User: The target is acylphosphatase: MKRVRIYVSGLVQGVFYRANAQKEAQRLRVTGYVKNLHDGRVEAVIEGEDICVNKMIQWCEVGPKYARVDKVELINEHYNGEFKDFSIK
The starting antibody Fv, numbered sequentially along each chain: VH: QVQLQESGPGLVKPSETLSLTCTVSGGSVSSSGSYWGWIRQPPGKGLEWIGSIYYNGFTAYNPSLKSRVTISVDTSKNQFSLKMNSMTAADTAVYYCARDLEEDDDSGSDGAGPPFAYWGQGTLVTVSS VL: QSALTQPPSVSGAPGQRVAISCTGSSAVIGPGNNVHWYQQLPRTAPKLLIYGGSKRPSGVPDRFSGSQSGTSASLVITGLQPEDEADYFCQSGDIELFAGVFGTGTKVTVL

Structure prediction before any mutation:
Amino acid sequence: MKRVRIYVSGLVQGVFYRANAQKEAQRLRVTGYVKNLHDGRVEAVIEGEDICVNKMIQWCEVGPKYARVDKVELINEHYNGEFKDFSIK
Amino acid sequence: QVQLQESGPGLVKPSETLSLTCTVSGGSVSSSGSYWGWIRQPPGKGLEWIGSIYYNGFTAYNPSLKSRVTISVDTSKNQFSLKMNSMTAADTAVYYCARDLEEDDDSGSDGAGPPFAYWGQGTLVTVSS
Amino acid sequence: QSALTQPPSVSGAPGQRVAISCTGSSAVIGPGNNVHWYQQLPRTAPKLLIYGGSKRPSGVPDRFSGSQSGTSASLVITGLQPEDEADYFCQSGDIELFAGVFGTGTKVTVL
């Protein structure tokens, strides 16, 4: 079990990034949230089994069809079991 | 408070191009996280989304109109615009410009489906010879 | 079906409850594809009533409520008043077409 916080830069808002992230998180059975930031980035917090969290990070590096992901910053955090689902904020 | 006003011709000849402008006041067309939309309504009928432009330049268009529609922004005039080619009588409608809810409310404002909280009063465009 | 479907009309007497359904595919209603609702009085621009499935903007009376589950959404008006006679539209986005979608519209008649 692990927890990561990621910041996604590029053309990542206004392309259904958060909606597609939620669908993918549900498929991978990870929990957390995804949020648009005022600076144009997307923030996600992802908790779950290490393998599933790694797959979710790989998805976030690509994003949905019309996204252009320029950079992903990753911060490892302590797993807390904080979330029951994966929400859009 | 953000206010929107449509301007442009009320009458367009068949096959010609419609150009409409939405003038934004009380806010910026470049505001972070903002969506700007064009919606039309034929007389006595429902609302039809034409397209939207996000503050970062991403656009989305109604697939049935995409081949003849362009939405653009002029930041120096604080305006965004609709250009629609090859007008026919079926394009007769009231045309609205709109802006989504402000950034402090982040529920459901992804992509082309944001909640439009601010609307212009609408402008009737008639396509007739 | 790729569009949002609403009943063409509903009616109620003053003080009664009416409900308006909005149904679609998983491409148009679901997690991250929240449904919004608009009221349109005659010869006026639409007014946002409900957003994010269930939230009310400031100034919208609490007799208007929204809910969303699965691929369906509902707008409920309680304590129906004569000024509620209007057209009501649901709206969301189609995540497969990258397109905004308005529902077919529902005329509410106050008897």

Advisor: Every effect on binding here, like every structure, comes from computation rather than experiment.

User: VH Y35 and VL E96 have no steady target contact, while VL F98 rests against target V15, F16 and Y66. Do VH Y35W, VL E96D and VL F98L sacrifice predicted binding strength?

Advisor: No, predicted strength improves, making this the working design. VH W35 reaches target G14, VL L98 keeps the phenylalanine's partners, and VL D96 grazes target K65 and Y66. Elsewhere, VH E103 gains a salt bridge to target R18. The larger tryptophan may fill a gap, but its contribution isn't isolated.

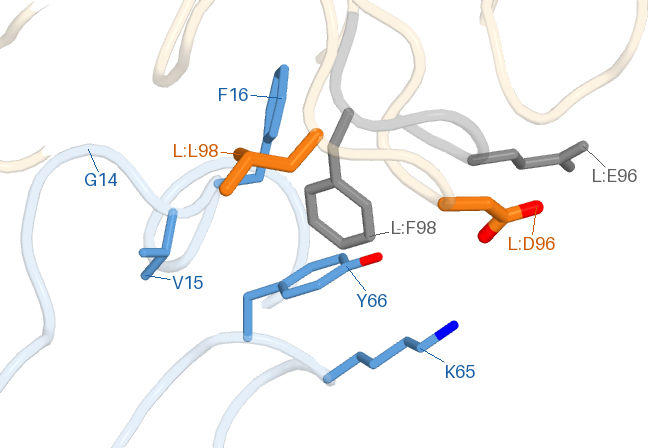
VL F98L and E96D near target V15, F16, K65 and Y66, with old side chains gray, new ones orange and target residues blue. Each close-up shows one of several predicted models, with close polar atoms joined by dashes; the text goes by what most predictions agree on, which may be fewer bonds.

User: VH W35 touches target G14. VH D110 hydrogen-bonds to the target backbone from F16 to A19 and pairs with R18. Would weaker binding be expected with VH W35L and D110Q?

Advisor: Yes, much weaker binding is predicted, with no reliable pose. Glutamine lacks the charge that suits arginine and backbone NH groups, and leucine offers less surface; either could matter.

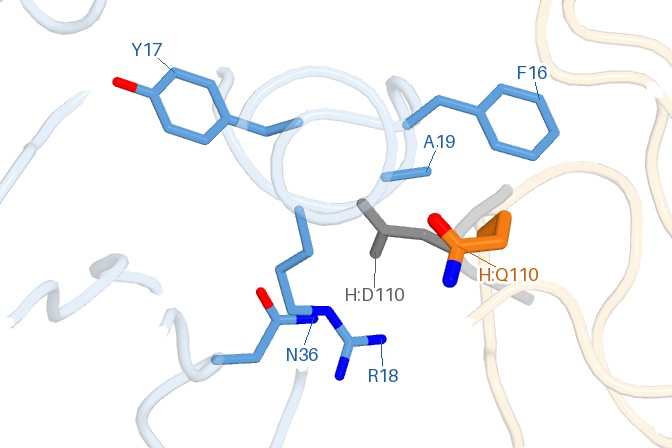
VH D110Q beside target F16, Y17, R18 and A19.

User: I only have budget for variants that improve predicted binding. VL S26 has no steady contact, and VL L98 meets target V15, F16 and Y66. Does VL S26W with L98K qualify?

Advisor: It doesn't; predicted binding plummets, and the complex cannot be modelled confidently. A charge against that hydrophobic patch is the likelier problem.

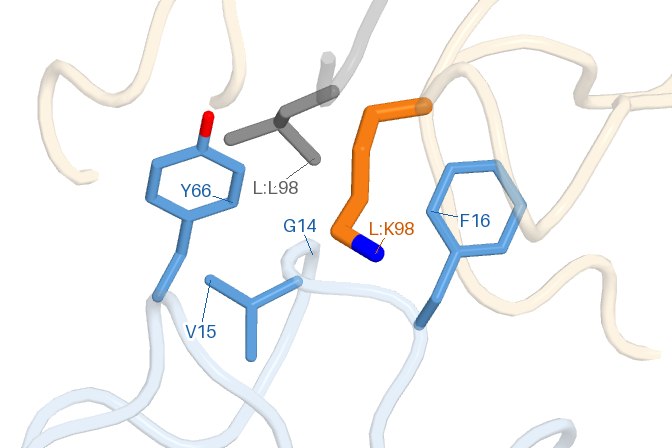
VL L98K beside target V15, F16 and Y66.

User: VH S32 hydrogen-bonds to target H38, and VL I95 touches target F16. Do VH S32F and VL I95F compromise binding?

Advisor: No, they are a large predicted improvement, and both join the working design. VH F32 lies against target N36, L37 and H38, while VL F95 covers target F16, A19 and N20. Both rings plausibly bury more surface. VH Y54 also shifts its hydrogen bond from target Q13 to N36.

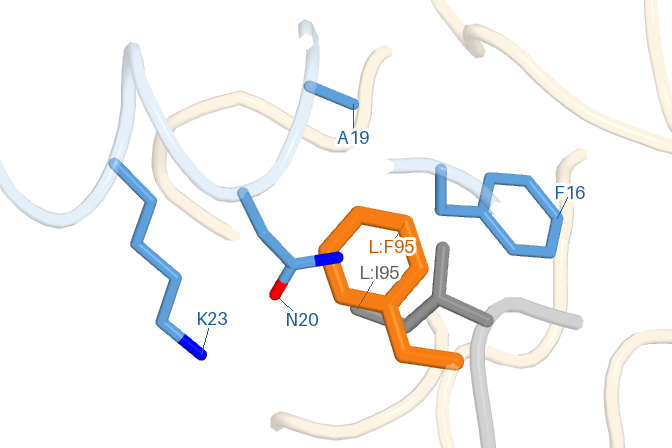
VL I95F beside target F16, A19 and N20.

User: Besides that bond, VH Y54 contacts target Q13 and G14. VH F58 covers target L11, G14 and V15, and VL D96 makes backbone hydrogen bonds with target K65 and Y66. Do VH Y54D, VH F58Y and VL D96S sacrifice strength?

Advisor: Yes, much of the predicted strength is sacrificed, and the pose is uncertain. Losing a ring at VH 54, or adding a hydroxyl beside nonpolar residues at VH 58, could be responsible.

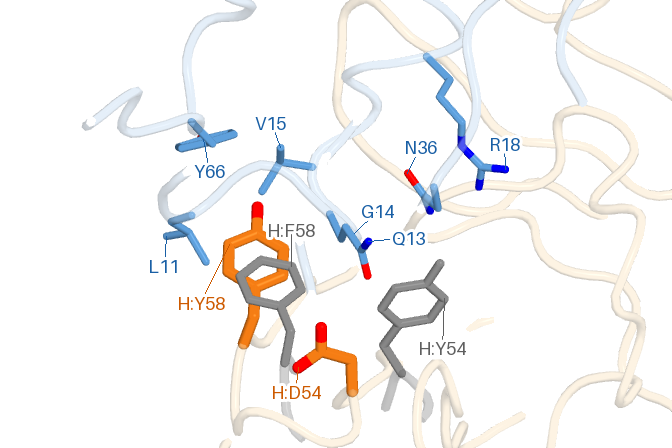
VH F58Y and Y54D near target L11, Q13, G14, V15 and N36.

User: Take those same two rings flanking target G14. Would weaker binding be expected from VH Y54W with F58D?

Advisor: Yes, far weaker binding is expected, without a dependable pose. Aspartate probably suits target L11 and V15 poorly, and tryptophan lacks tyrosine's hydroxyl.

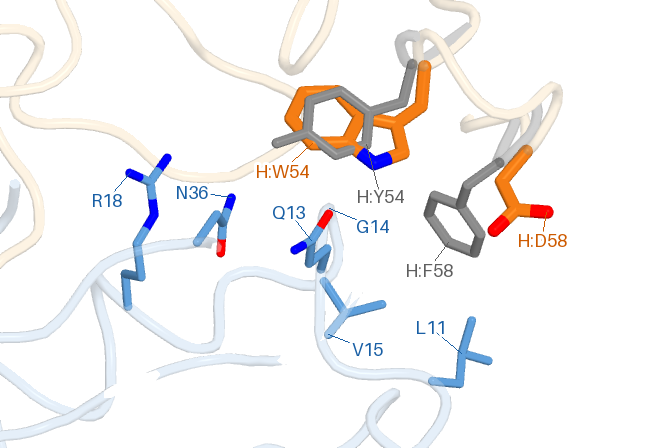
VH Y54W and F58D near target L11, Q13, G14, V15 and N36.

User: Neither VL V28 nor VL N34 steadily touches the target. Does VL V28N with N34Y qualify for my budget?

Advisor: It qualifies; predicted binding rises sharply, and the working design takes both. VL Y34 hydrogen-bonds to target Q22, while VL N28 still has no steady partner. Tyrosine's longer reach seems the likelier cause, though the changes aren't separated.

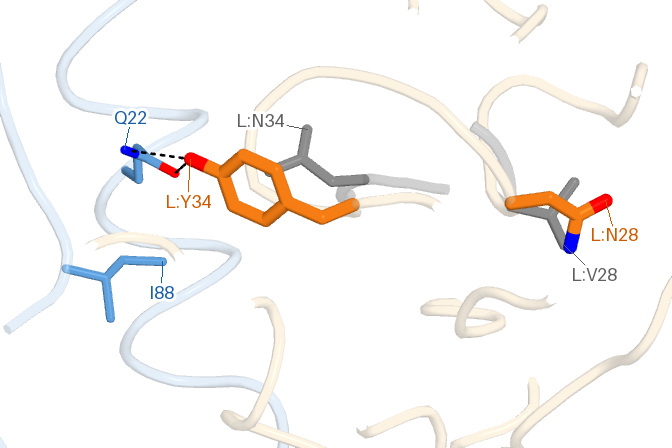
VL N34Y and V28N, shown with target Q22 and I88.

User: VL P31 leans on target K23, and VL G32 brushes target A19 and Q22. Do VL P31S and G32R compromise binding?

Advisor: Yes, severely in the prediction. VL R32 hydrogen-bonds to target Q26, but VL S31 only skims target K23. VH D105 also loses its salt bridge to target K89, and VH D106 its contacts with target Q22 and S87. Replacing proline and glycine may reshape CDR-L1 and disturb neighboring CDR-H3.

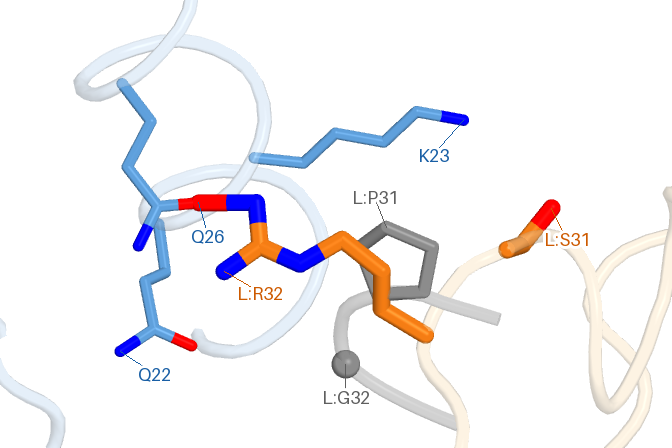
VL G32R and P31S near target Q22, K23 and Q26, with the old binder laid onto the new pose.

User: VH D105 pairs with target K89, and VL L98 contacts target V15, F16 and Y66. Do VH D105W and VL L98V sacrifice strength?

Advisor: Yes, the predicted loss is large. The pose shifts: VH W105 settles on target N36, L37 and H38, while VH F32 leaves the first two. The shorter VL V98 misses target V15. The tryptophan seems to compete for an occupied patch, at the cost of a salt bridge.

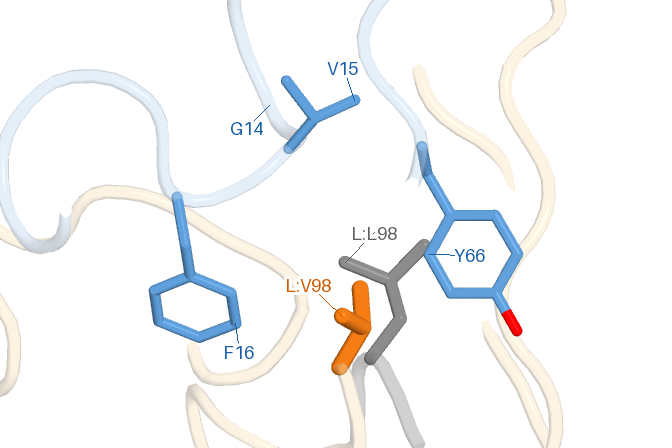
VL L98V beside target V15, F16 and Y66.

User: VH F32 covers target N36 to H38, and VL F95 covers target F16, A19 and N20. VH D106 touches target S87 and hydrogen-bonds to Q22 and the I88 backbone. Would weaker binding be expected with VH F32S, VH D106E and VL F95I?

Advisor: Yes, much weaker binding is predicted. VH S32 holds only the target H38 backbone, VL I95 only target F16, and VH E106 just grazes target I88 and K89. Both rings' coverage is gone, and glutamate may be too long for aspartate's bonds.

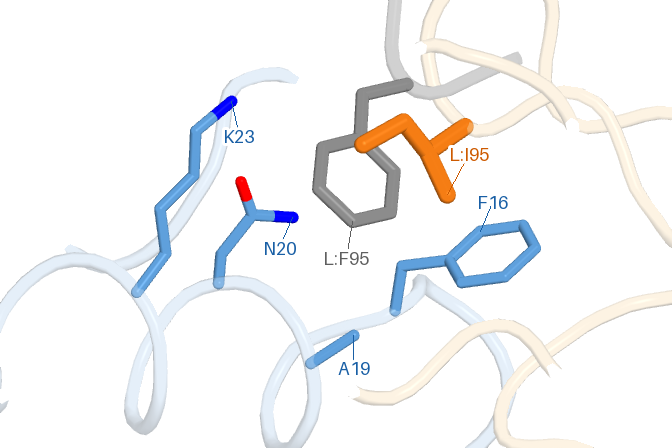
VL F95I beside target F16, A19 and N20.

User: VL S26 skims target K23, VL L97 skims target Y66, and VL F95 spans its three partners. Do VL S26R, F95H and L97F qualify for my budget?

Advisor: They don't; predicted binding drops steeply. VL H95 keeps target F16 and hydrogen-bonds to N20 but loses A19. VL R26 finds no steady partner, and VL F97 remains marginal. A smaller, polar ring may cover this patch less well.

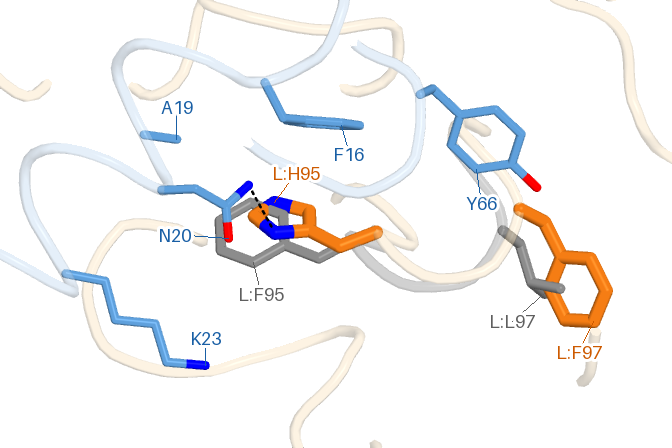
VL F95H and L97F near target F16, A19, N20 and Y66.

User: VL Y34 bonds to target Q22, while VL F95 and L98 flank target F16. Do VL Y34K, F95I and L98F compromise binding?

Advisor: Yes, the prediction is far worse. VL K34 has no steady contact, and VL I95 keeps only target F16. VL F98 adds target G14, but VH F58 loses it. The lost hydrogen bond and reduced coverage probably both count.

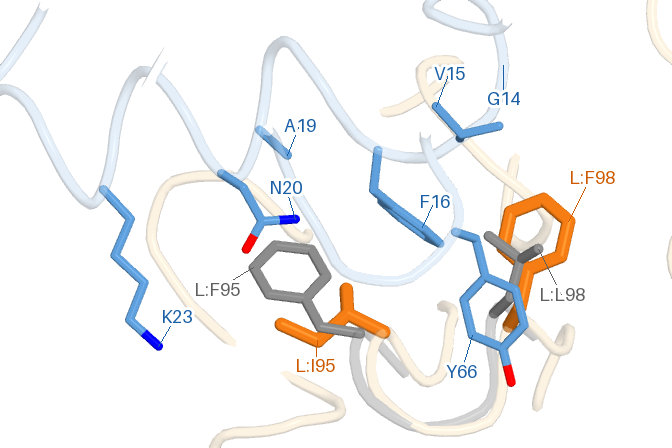
VL L98F and F95I near target G14, V15, F16, A19, N20 and Y66.

User: VH N56 brushes target Q13, and VL F95 meets target F16, A19 and N20. Do VH N56S and VL F95L sacrifice strength?

Advisor: Yes, predicted strength falls heavily. VH S56 makes no steady contact, VL L95 retains only target F16, and VL D96 loses its backbone bonds. Like isoleucine, leucine seems unable to match phenylalanine's span.

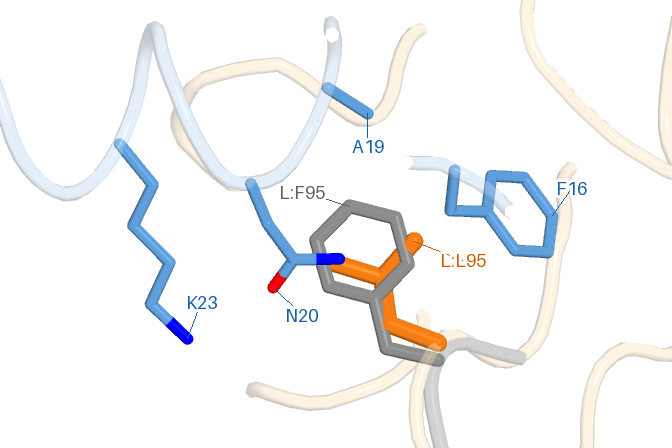
VL F95L beside target F16, A19 and N20.

User: VH Y54 contacts target Q13, G14 and N36, and VL G93 sits at the edge of target F16. Would weaker binding be expected with VH Y54R and VL G93I?

Advisor: Yes, far weaker binding is expected, and no trustworthy pose emerges. Arginine may be repelled by nearby target R18, or isoleucine may crowd the space glycine leaves.

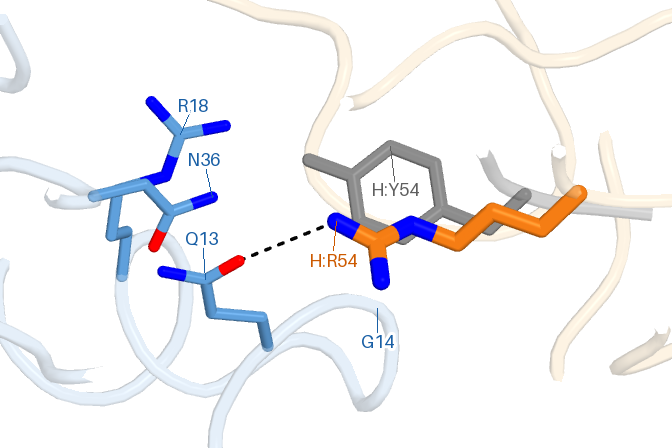
VH Y54R near target Q13, G14, R18 and N36.

User: VH D106 bonds to target Q22 and I88. VH D110 holds the target backbone at Y17 to A19 and pairs with R18. Does VH D106N with D110N qualify for my budget?

Advisor: It doesn't; predicted binding goes far down. VH N106 has no steady contact. VH N110 still touches target R18 and A19, but loses the salt bridge and bonds only to the A19 backbone. Since asparagine nearly matches aspartate's shape, charge and hydrogen-bond acceptance probably matter.

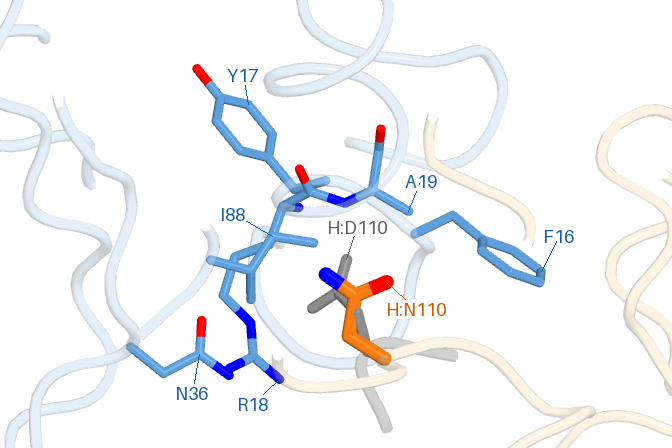
VH D110N beside target F16, Y17, R18 and A19.

User: VL G32 lightly touches target A19 and Q22, and VL D94 grazes target F16. Do VL G32V and D94V compromise binding?

Advisor: Yes, greatly in the prediction. VL V32 rests on target A19, VL V94 lacks steady contact, and VH E103 and D105 lose their salt bridges. The local contacts don't explain this; altered loop shapes might.

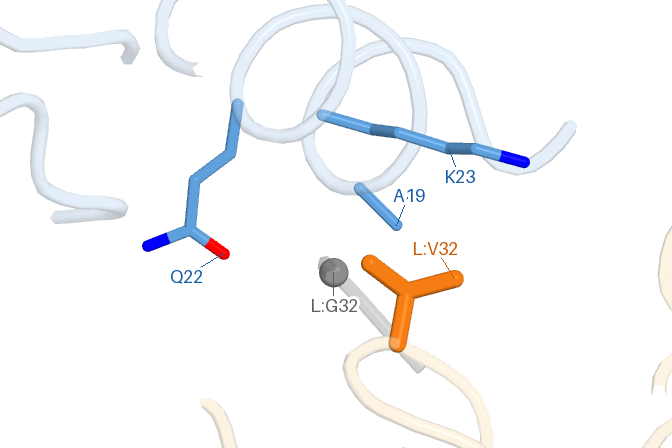
VL G32V near target A19, Q22 and K23.

User: VH F32 lies across target N36, L37 and H38, and VH G113 skims target F16. Do VH F32H and G113K sacrifice strength?

Advisor: Yes, predicted strength collapses, and the placement is unreliable. Histidine is less hydrophobic, and lysine may not fit beside target F16; either could be the cause.

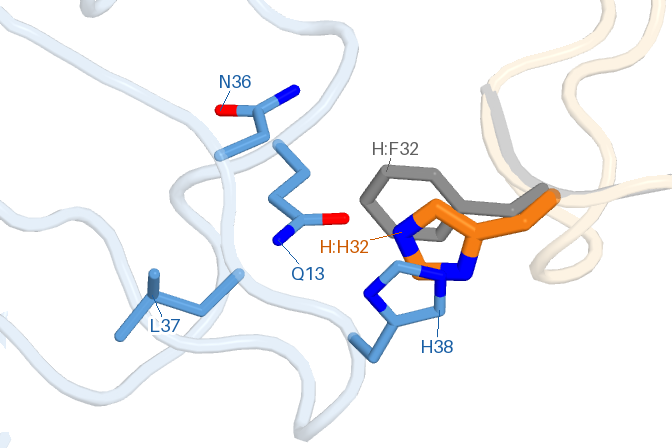
VH F32H near target N36, L37 and H38, with the variant laid onto the earlier design's pose.

User: VH D110 grips target F16 to A19, while VL S26 and L97 brush target K23 and Y66, respectively. Would weaker binding be expected with VH D110N, VL S26G and VL L97I?

Advisor: Yes, much weaker binding is predicted. Both VL positions stay marginal, but VH N110 only grazes target F16 and A19, and VH D105 and D106 lose contacts too. This again suggests that the aspartate anchors CDR-H3.

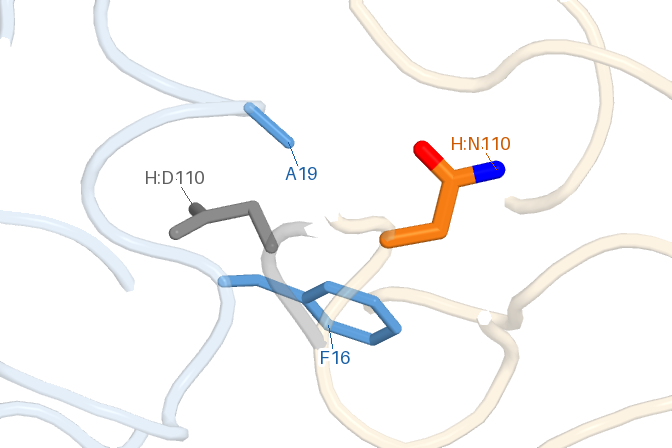
VH D110N near target F16 and A19, with the old binder laid onto the new pose.

User: Which design is best overall, and what does this target want?

Advisor: The working design, with VH S32F and Y35W plus VL V28N, N34Y, I95F, E96D and F98L. It has a confidently modelled interface and is predicted to bind far better than the start.

Its sequence: VH: QVQLQESGPGLVKPSETLSLTCTVSGGSVSSFGSWWGWIRQPPGKGLEWIGSIYYNGFTAYNPSLKSRVTISVDTSKNQFSLKMNSMTAADTAVYYCARDLEEDDDSGSDGAGPPFAYWGQGTLVTVSS VL: QSALTQPPSVSGAPGQRVAISCTGSSANIGPGNYVHWYQQLPRTAPKLLIYGGSKRPSGVPDRFSGSQSGTSASLVITGLQPEDEADYFCQSGDFDLLAGVFGTGTKVTVL

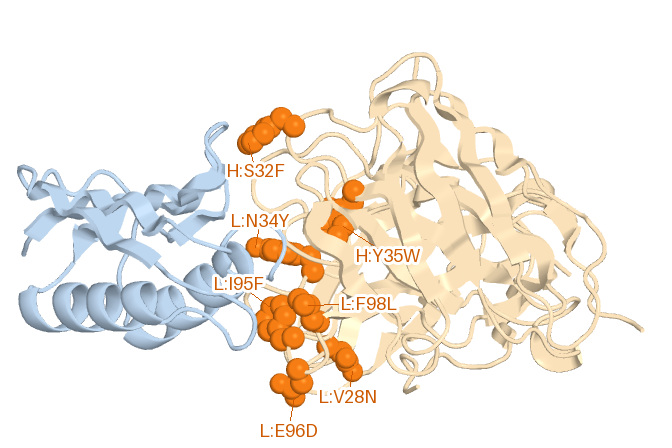
The whole final complex, target pale blue and binder pale orange, with side chains that differ from the start as orange spheres.

The predictions favor aromatic and hydrophobic cover around the target's L11 to F16 loop: VH W35, Y54 and F58, with VL L98. They favor phenylalanine at VL 95 across target F16, A19 and N20, and at VH 32 over target N36 to H38. For polar contacts, they favor VL Y34 reaching target Q22 and an acidic CDR-H3: VH D110 at target R18 and its neighboring backbone, VH E103 at R18, VH D105 at K89, and VH D106 at Q22 and I88.

Since every design combines changes, single-position lessons remain inferences. The predictions argue against neutralizing those aspartates, putting charges on hydrophobic patches, replacing the rings at VH 32 and VL 95 with smaller side chains, and enlarging the glycines at VL 32, VL 93 and VH 113.